A tryptophan sits amid the leucines and alanines of a helical site on this transposase, with glutamates and lysines nearby. An 87-residue minibinder was modelled against it, making contact mainly through its first and third helices. All structures here were predicted, and every verdict on binding was calculated from them, with nothing measured.

Target: MKTKNEDKRKRTNYSVAFKMQVVEEVENGLISAEGARKLYGIPGKDSIPSWIEKYGINNRINKAVYVMTQKEELELVVFRKENKRLKKALDDSHVQVLAWESLVEIAEEELHVNLKKKFGSQLAKKLEEKLTQSD

Starting binder: SREREARNLVAIAERIGARLQGRIMRGRPEPSPETRRNERRMKRRLRRIGRRYVRGELPNEQEILIELLEVLYEYAVALVEERLRNQ

Computed backbone of the complex, before any changes:
Amino acid sequence: MKTKNEDKRKRTNYSVAFKMQVVEEVENGLISAEGARKLYGIPGKDSIPSWIEKYGINNRINKAVYVMTQKEELELVVFRKENKRLKKALDDSHVQVLAWESLVEIAEEELHVNLKKKFGSQLAKKLEEKLTQSD
Amino acid sequence: SREREARNLVAIAERIGARLQGRIMRGRPEPSPETRRNERRMKRRLRRIGRRYVRGELPNEQEILIELLEVLYEYAVALVEERLRNQ
């Protein structure tokens, strides 16, 4: 550890390992941040709080989650976009089926014809064209 | 006569539209402003198709029926979309 009794201004350059040890001790409740500051002779009230923010369990969890979630977040963005697109397509199909079934049943009764036999593919083709124009 | 045919077919199409509304919007005591607007638009389009048939712009009964059914389908879609939004 490079923490004490150095006769240079660089004695404020604590190793990462020392900072992590101090943070672990404070986070585990072995010592308070103020107590650690006094015990180890660390100048400045903000050093250990800054180290806790940078090296603490919250940052380690957040950083591990961030690294794991960069890949997972890209995948979630793709999945969320695709899920939204698929749900919209499914909802649109559901609307079309309900509208079509309702129309066919009522129109066949009123017109006394079999619409599927009389207009089958021609009507279906025209309705498909309407779908591509409706957005 | 083409005029009589158009009147009969348009009347039938309007009746289909009324039944579509009743079936798709079942359980509502009064049509919404959106439903009324869509109904007025649907009727206007049906009547325009009838006038086109009288003017000879549609060659036969099959073509006028297809056009009327297209309008009714769009109206049915609008009704279903409104119903699902309000669930």

Below, residues numbered above 90 are the target's, and the rest are the binder's.

The first variant was Arg15Gln+Ile66Asn+Ala76Gly. In the starting design, Arg15 on helix 1 formed a salt bridge with Glu110, while on helix 3 Ile66 lay against Phe119 and Lys126, and Ala76 against Ala99. It ranked far worse. Gln15 and Gly76 only grazed their partners, Asn66 held none, and neighbours let go of Phe119. Lost charge pairing and lost nonpolar surface probably both contributed.

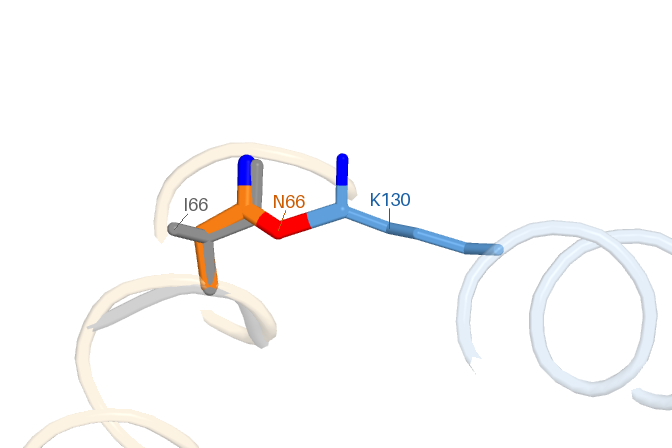
Ile66Asn near target Lys130, with the old binder laid onto the new pose; old side chains are gray, new ones orange and target residues blue. These views use one predicted model apiece and draw its polar contacts as dashes; the description keeps to bonds found in a majority of the models.

Leu20Ser+Arg23Asn changed two helix 1 residues: Leu20 rested on Ser102, Leu103 and Ile106, and Arg23 paired with Glu105 and touched Ile106. Computed binding fell sharply, and no reliable pose emerged. Two short polar side chains would likely leave Ile106 poorly covered.

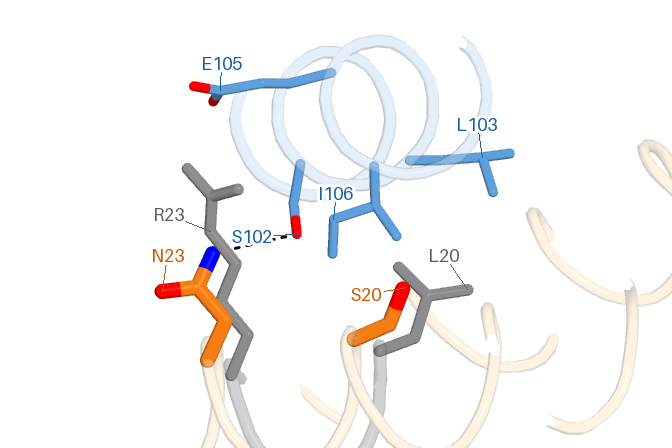
Leu20Ser+Arg23Asn with target Ser102, Leu103, Glu105 and Ile106.

In Ile16Met+Arg23Asn+Tyr73Glu, the same Arg23 swap joined changes to Ile16, which touched Ile106, Ala107 and Glu110, and Tyr73, which covered Ala99, Trp100, Leu103 and Leu127. This was predicted to diminish binding greatly, and the binder could not be placed with confidence. A carboxylate in the ring's greasy pocket is the natural suspect, though it was not tested alone.

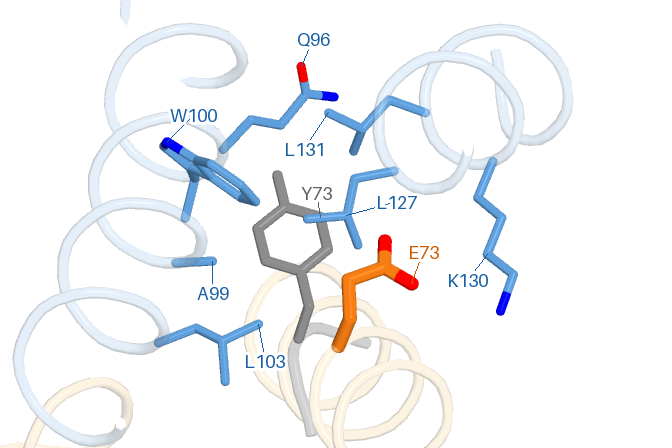
Tyr73Glu with target Ala99, Trp100, Leu103 and Leu127.

Gln62Asp+Glu70Ala altered helix 3, where Gln62 touched Phe119 and hydrogen-bonded to Gln122, and Glu70 paired with Lys126. The variant ranked better and became the working design. Asp62 kept Phe119 and gained a salt bridge to Lys118, Ala70 settled against Lys130, and Glu67 now paired with that lysine too. The acids may simply have been better placed along this basic stretch.

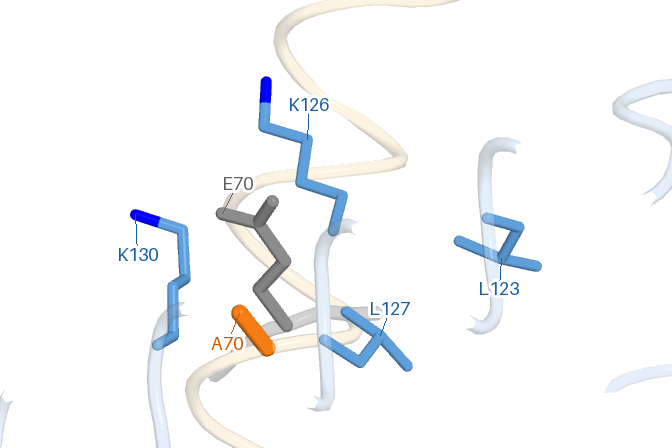
Glu70Ala with target Leu123, Lys126, Leu127 and Lys130.

Next came Arg15Lys+Ala76Tyr, at the Glu110 salt bridge and the small contact with Ala99. The pair was computed to be unfavorable. Lys15 preserved the bridge and Tyr76 reached Ser102, but Val77 and Val80 lost Ala99, and Ile24 lost Ser102. The ring probably crowded a close approach between helices.

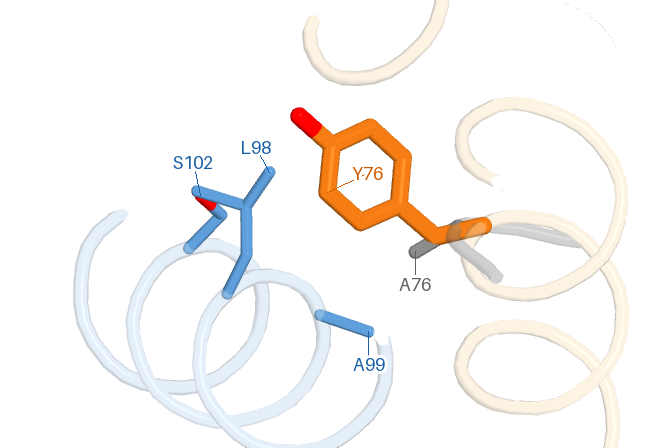
Ala76Tyr with target Leu98, Ala99 and Ser102.

Leu20Gln+Asp62Gln replaced the leucine over Ser102, Leu103 and Ile106 and reverted the aspartate paired with Lys118. Computed binding went down. Gln20 retained only Ile106 and Gln62 only Phe119, so either thinner packing or the missing salt bridge could explain it.

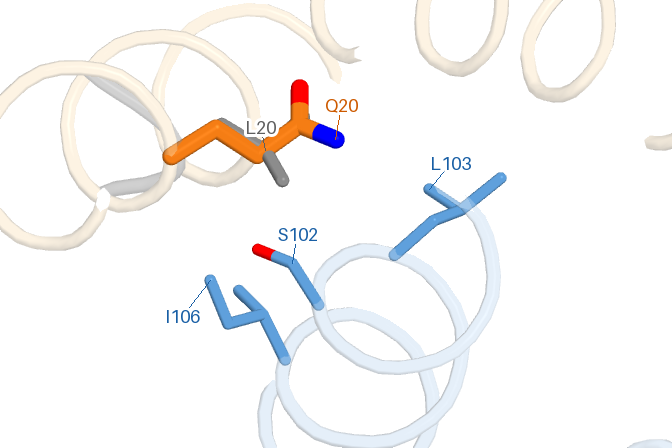
Leu20Gln with target Ser102, Leu103 and Ile106.

Tyr73Phe+Glu81Arg removed the hydroxyl from the ring beside Trp100, which by now also reached Leu131, and reversed a charge next to Val95. The ranking hardly moved, so neither swap was kept. Phe73 held the same pocket and added Gln96, suggesting the hydroxyl was dispensable. Arg81 formed a salt bridge with Asp92 to no evident net benefit.

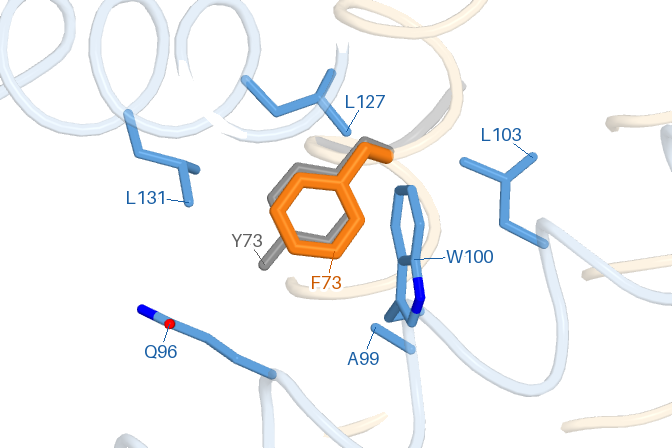
Tyr73Phe with target Gln96, Ala99, Trp100, Leu103, Leu127 and Leu131.

Two leucines were exchanged in Leu20Arg+Leu65Trp, one facing Leu103 and Ile106, the other Leu111 and Phe119. The result was predicted to bind far more weakly and had no trustworthy pose. A charge in one nonpolar patch and a bulky ring in the other could each have disrupted the fit.

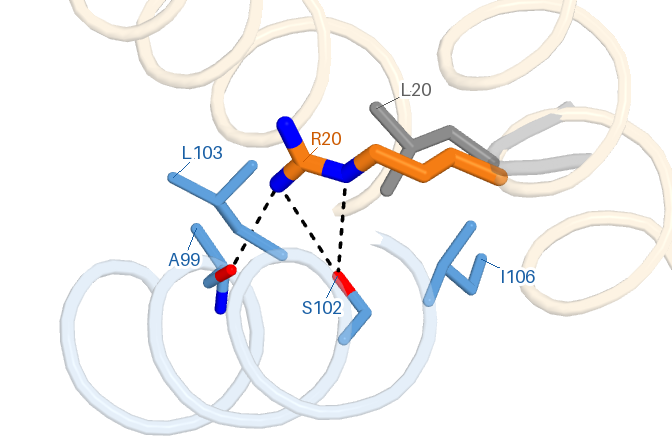
Leu20Arg with target Ala99, Ser102, Leu103 and Ile106.

Arg19Trp+Leu20Ile involved adjacent residues that both touched Ile106, with Arg19 also bridging to Glu109 and Glu110. It ranked much worse, and its placement was uncertain. Tryptophan cannot replace those charge pairs, and isoleucine, branched near the backbone, may not fit where leucine did.

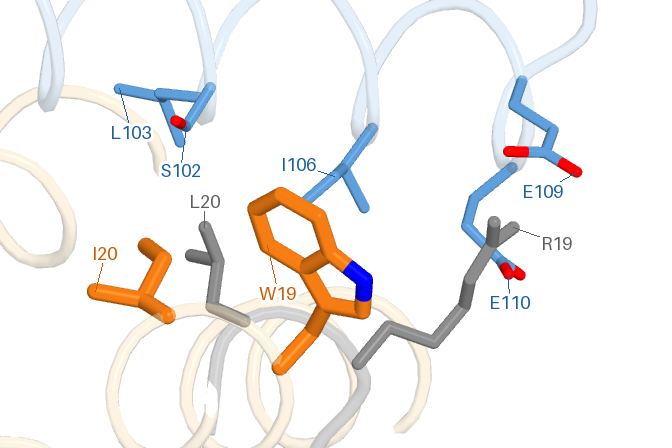
Arg19Trp+Leu20Ile with target Ser102, Leu103, Ile106, Glu109 and Glu110.

Leu20Phe+Leu69Phe enlarged the leucine over Leu103 and Ile106, along with one on helix 3 that touched Leu115 and Leu127. The change was predicted to diminish binding. Both rings gained partners, Phe20 adding Ala99 and Phe69 reaching Trp100, Leu103, Val104 and Ala107 among others, yet Ile24 and Val77 lost contacts. The extra bulk may have wedged the helices apart.

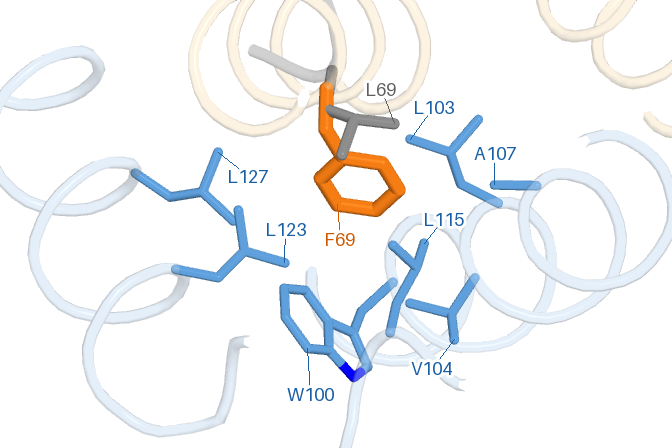
Leu69Phe with target Trp100, Leu103, Val104, Ala107, Leu115 and Leu123.

Ile24Val+Leu69Glu shortened the residue on Ser102 and put an acid in place of the leucine against Leu115 and Leu127. Computed binding dropped steeply. Val24 scarcely reached Ser102, Glu69 lay by Trp100 and Lys130, and the binder shifted, pulling Asp62 off Lys118 and Phe119. The charge was probably unwelcome among the target's leucines.

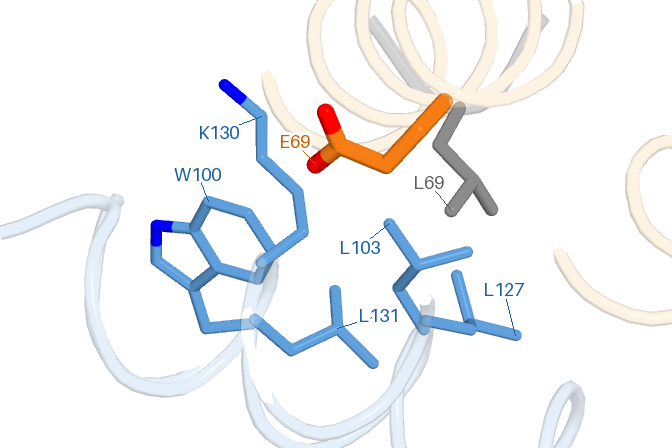
Leu69Glu with target Trp100, Leu127 and Lys130, the old binder laid onto the new pose.

With Arg15Lys+Arg19Lys, both arginines facing Glu110 changed, including the one that also paired with Glu109. Predicted binding stayed about level. Both lysines bridged to Glu110, although the Glu109 pair was lost. Positive charge seemed to be enough here, which points to Ala76Tyr as the earlier problem in Arg15Lys+Ala76Tyr.

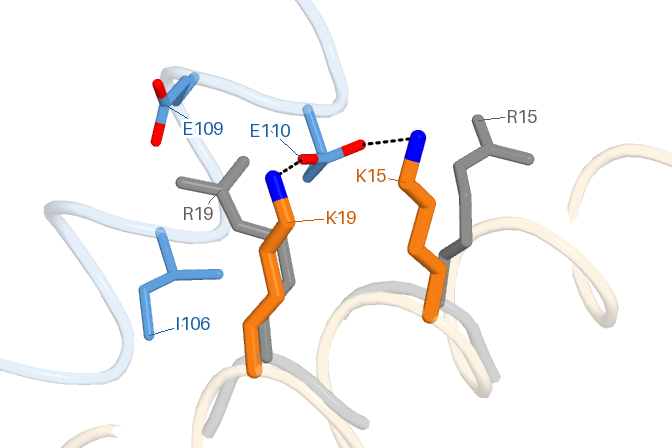
Arg15Lys+Arg19Lys with target Ile106, Glu109 and Glu110.

Arg23Gln+Glu67Asp altered the partners of Glu105 and Lys130, respectively. It ranked about the same. Gln23 stayed on Ile106 and hydrogen-bonded to Ser102, while Asp67 kept its salt bridge. The Glu105 charge pair therefore looked expendable.

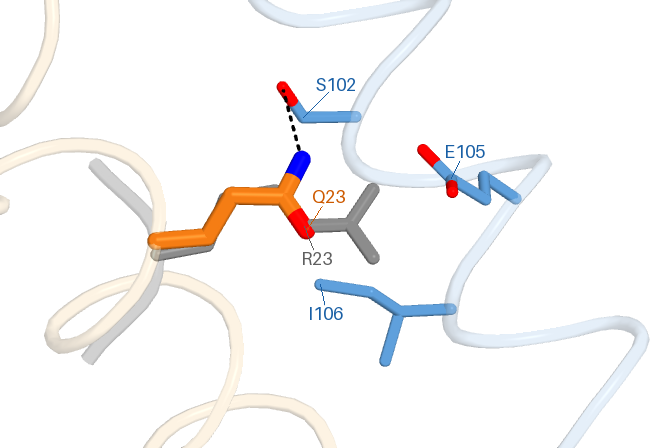
Arg23Gln with target Ser102, Glu105 and Ile106.

Arg23Gln+Tyr73Phe revisited the arginine at Glu105 and the ring beside Trp100. Again computed binding was essentially unchanged, and the working design stood. Gln23 now hydrogen-bonded to Glu105, and Phe73 kept all of the tyrosine's partners, so both swaps apparently preserved the packing that mattered.

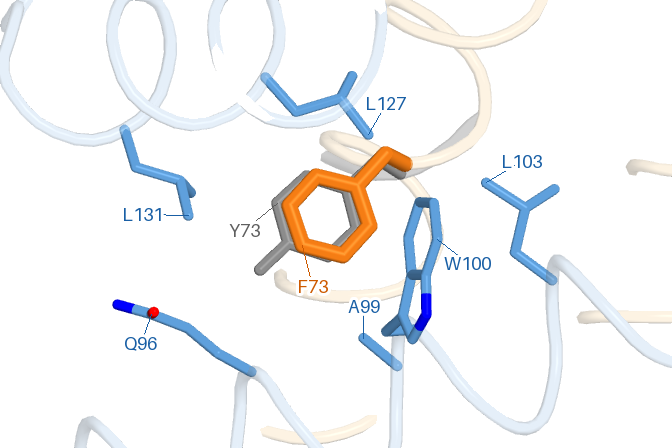
Tyr73Phe with target Ala99, Trp100, Leu103, Leu127 and Leu131.

Ile16Met+Glu63Asp+Leu69Glu combined changes at the isoleucine on Ile106, Ala107 and Glu110, a glutamate with no lasting target contact, and the leucine on Leu115 and Leu127. It was computed to be strongly unfavorable. Met16 kept its partners and Asp63 still had none, but Glu69 touched only Trp100. The binder slid and lost its Lys118 salt bridge, as in the other Glu69 variant, implicating that shared swap.

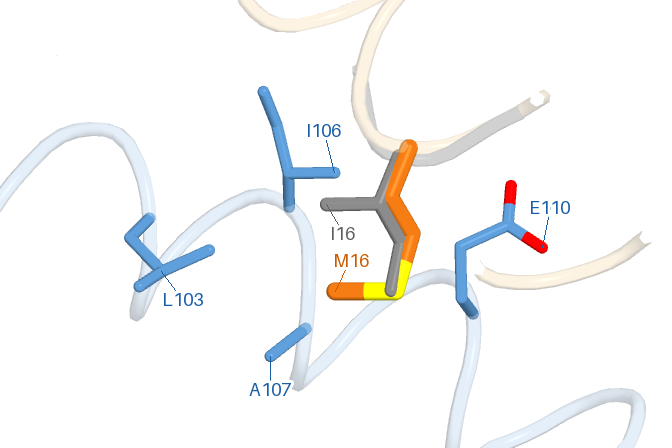
Ile16Met with target Ile106, Ala107 and Glu110, the old binder laid onto the new pose.

Ile24Leu+Ala76Lys changed the residues resting on Ser102 and Ala99. This variant ranked far worse. Leu24 lost steady contact with the target, while Lys76 still met Ala99. A long charged side chain probably suited that tight spot poorly, though Leu24 may share the blame.

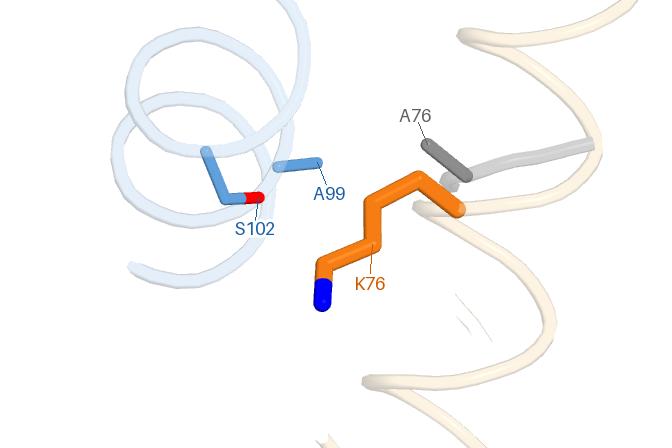
Ala76Lys with target Ala99 and Ser102.

Near the end of helix 3, Val80Ala+Glu81Arg trimmed a valine touching Val95, Leu98 and Ala99 and reversed the charge beside Val95. The pair was predicted to boost binding and was carried forward. Ala80 kept Val95 and Leu98, Arg81 touched Val95 without a salt bridge, and Arg23 gained Ser102. A smaller residue may have let the helices settle, but the contacts give no clear explanation.

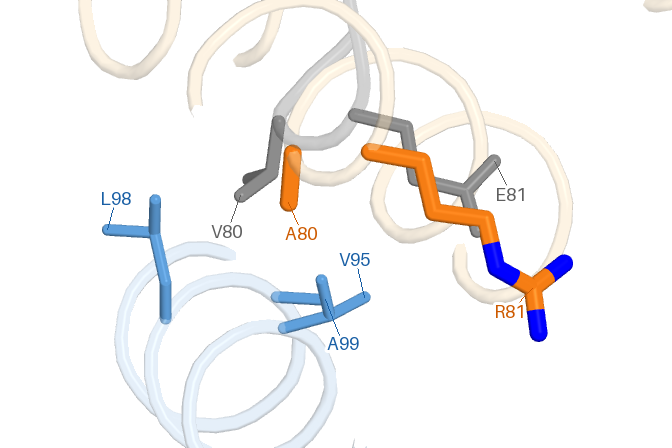
Val80Ala+Glu81Arg with target Val95, Leu98 and Ala99.

Arg28Met+Tyr73Phe+Glu74Met changed a loop residue with no steady partner, the ring beside Trp100, and a glutamate against Leu131. Computed binding went up, and all three swaps entered the working design. Met28 stayed clear of the target, Phe73 kept its pocket, and Met74 lay across Lys130 and Leu131. Glu67 switched from Lys130 to Lys126. Since Phe73 had appeared neutral before, methionine's nonpolar contact with Leu131 is a plausible source of the gain, though it was never isolated.

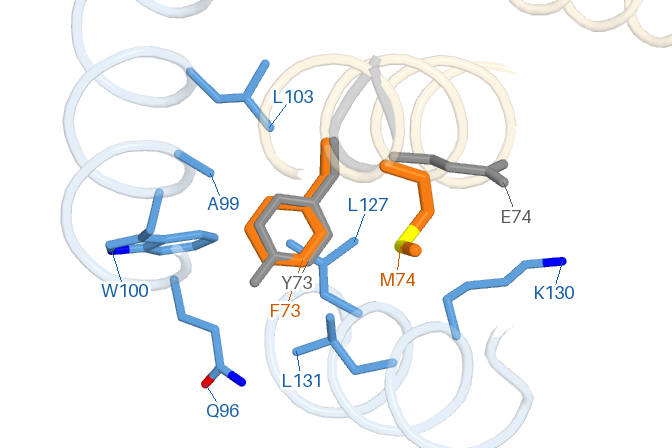
Tyr73Phe+Glu74Met with target Trp100, Leu103, Leu127, Lys130 and Leu131.

Leu20Gln+Leu69Ala replaced the leucine over Ser102, Leu103 and Ile106 and the one now resting on Leu123. The variant was predicted to bind much more weakly. Gln20 hydrogen-bonded to Ser102 but left the two nonpolar residues, and Ala69 only brushed the nearby leucines. One hydrogen bond apparently could not repay that lost packing.

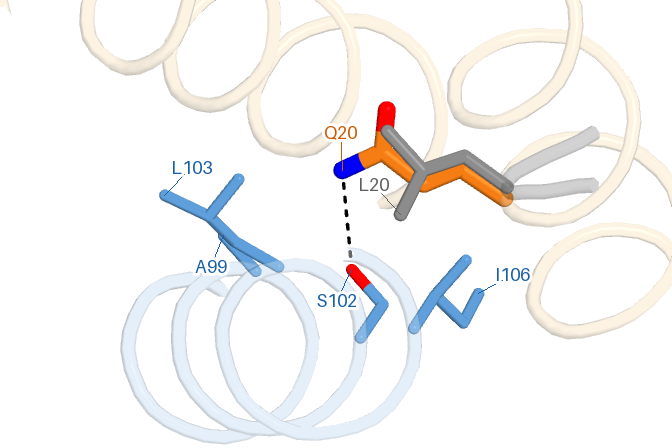
Leu20Gln with target Ala99, Ser102, Leu103 and Ile106.

The best design overall carried Arg28Met+Gln62Asp+Glu70Ala+Tyr73Phe+Glu74Met+Val80Ala+Glu81Arg. It ranked far better than the start, and its interface was predicted with confidence.

Final binder: SREREARNLVAIAERIGARLQGRIMRGMPEPSPETRRNERRMKRRLRRIGRRYVRGELPNEDEILIELLAVLFMYAVALARERLRNQ

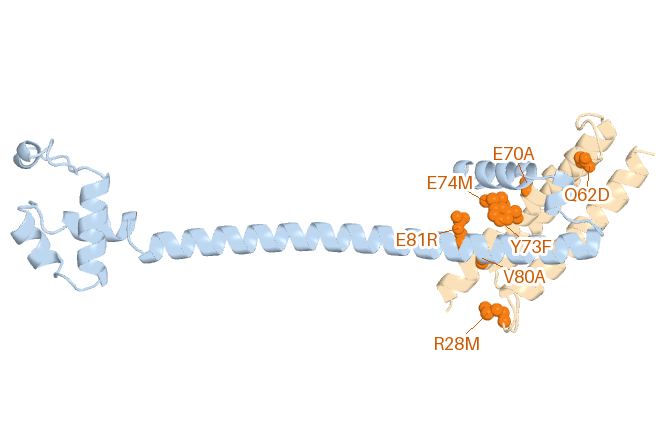
The final complex, with the target pale blue, the binder pale orange and side chains that differ from the start as orange spheres.

On this target, the predictions favor a closely fitted nonpolar core: binder Ile16 and Leu20 over Ile106 and its neighbours, Leu65 and Ile66 around Phe119, Leu69 among the target's leucines, and phenylalanine or tyrosine at 73 beside Trp100. Every variant that replaced Leu20 or Leu69 ranked worse, whether the newcomer was polar, charged, smaller or larger, although each carried other swaps too. Alanine was preferred at 76, facing Ala99, and the better designs included alanine at 70 and 80 and methionine at 74.

Around that core, the models favor arginine or lysine at 15 and 19 opposite Glu110, and acids at 62 and 67 opposite the target's lysines, while position 23 accepts arginine or glutamine. They argue against charges in the core, bulk at 76, and swaps that add contacts at the expense of their neighbours' fit.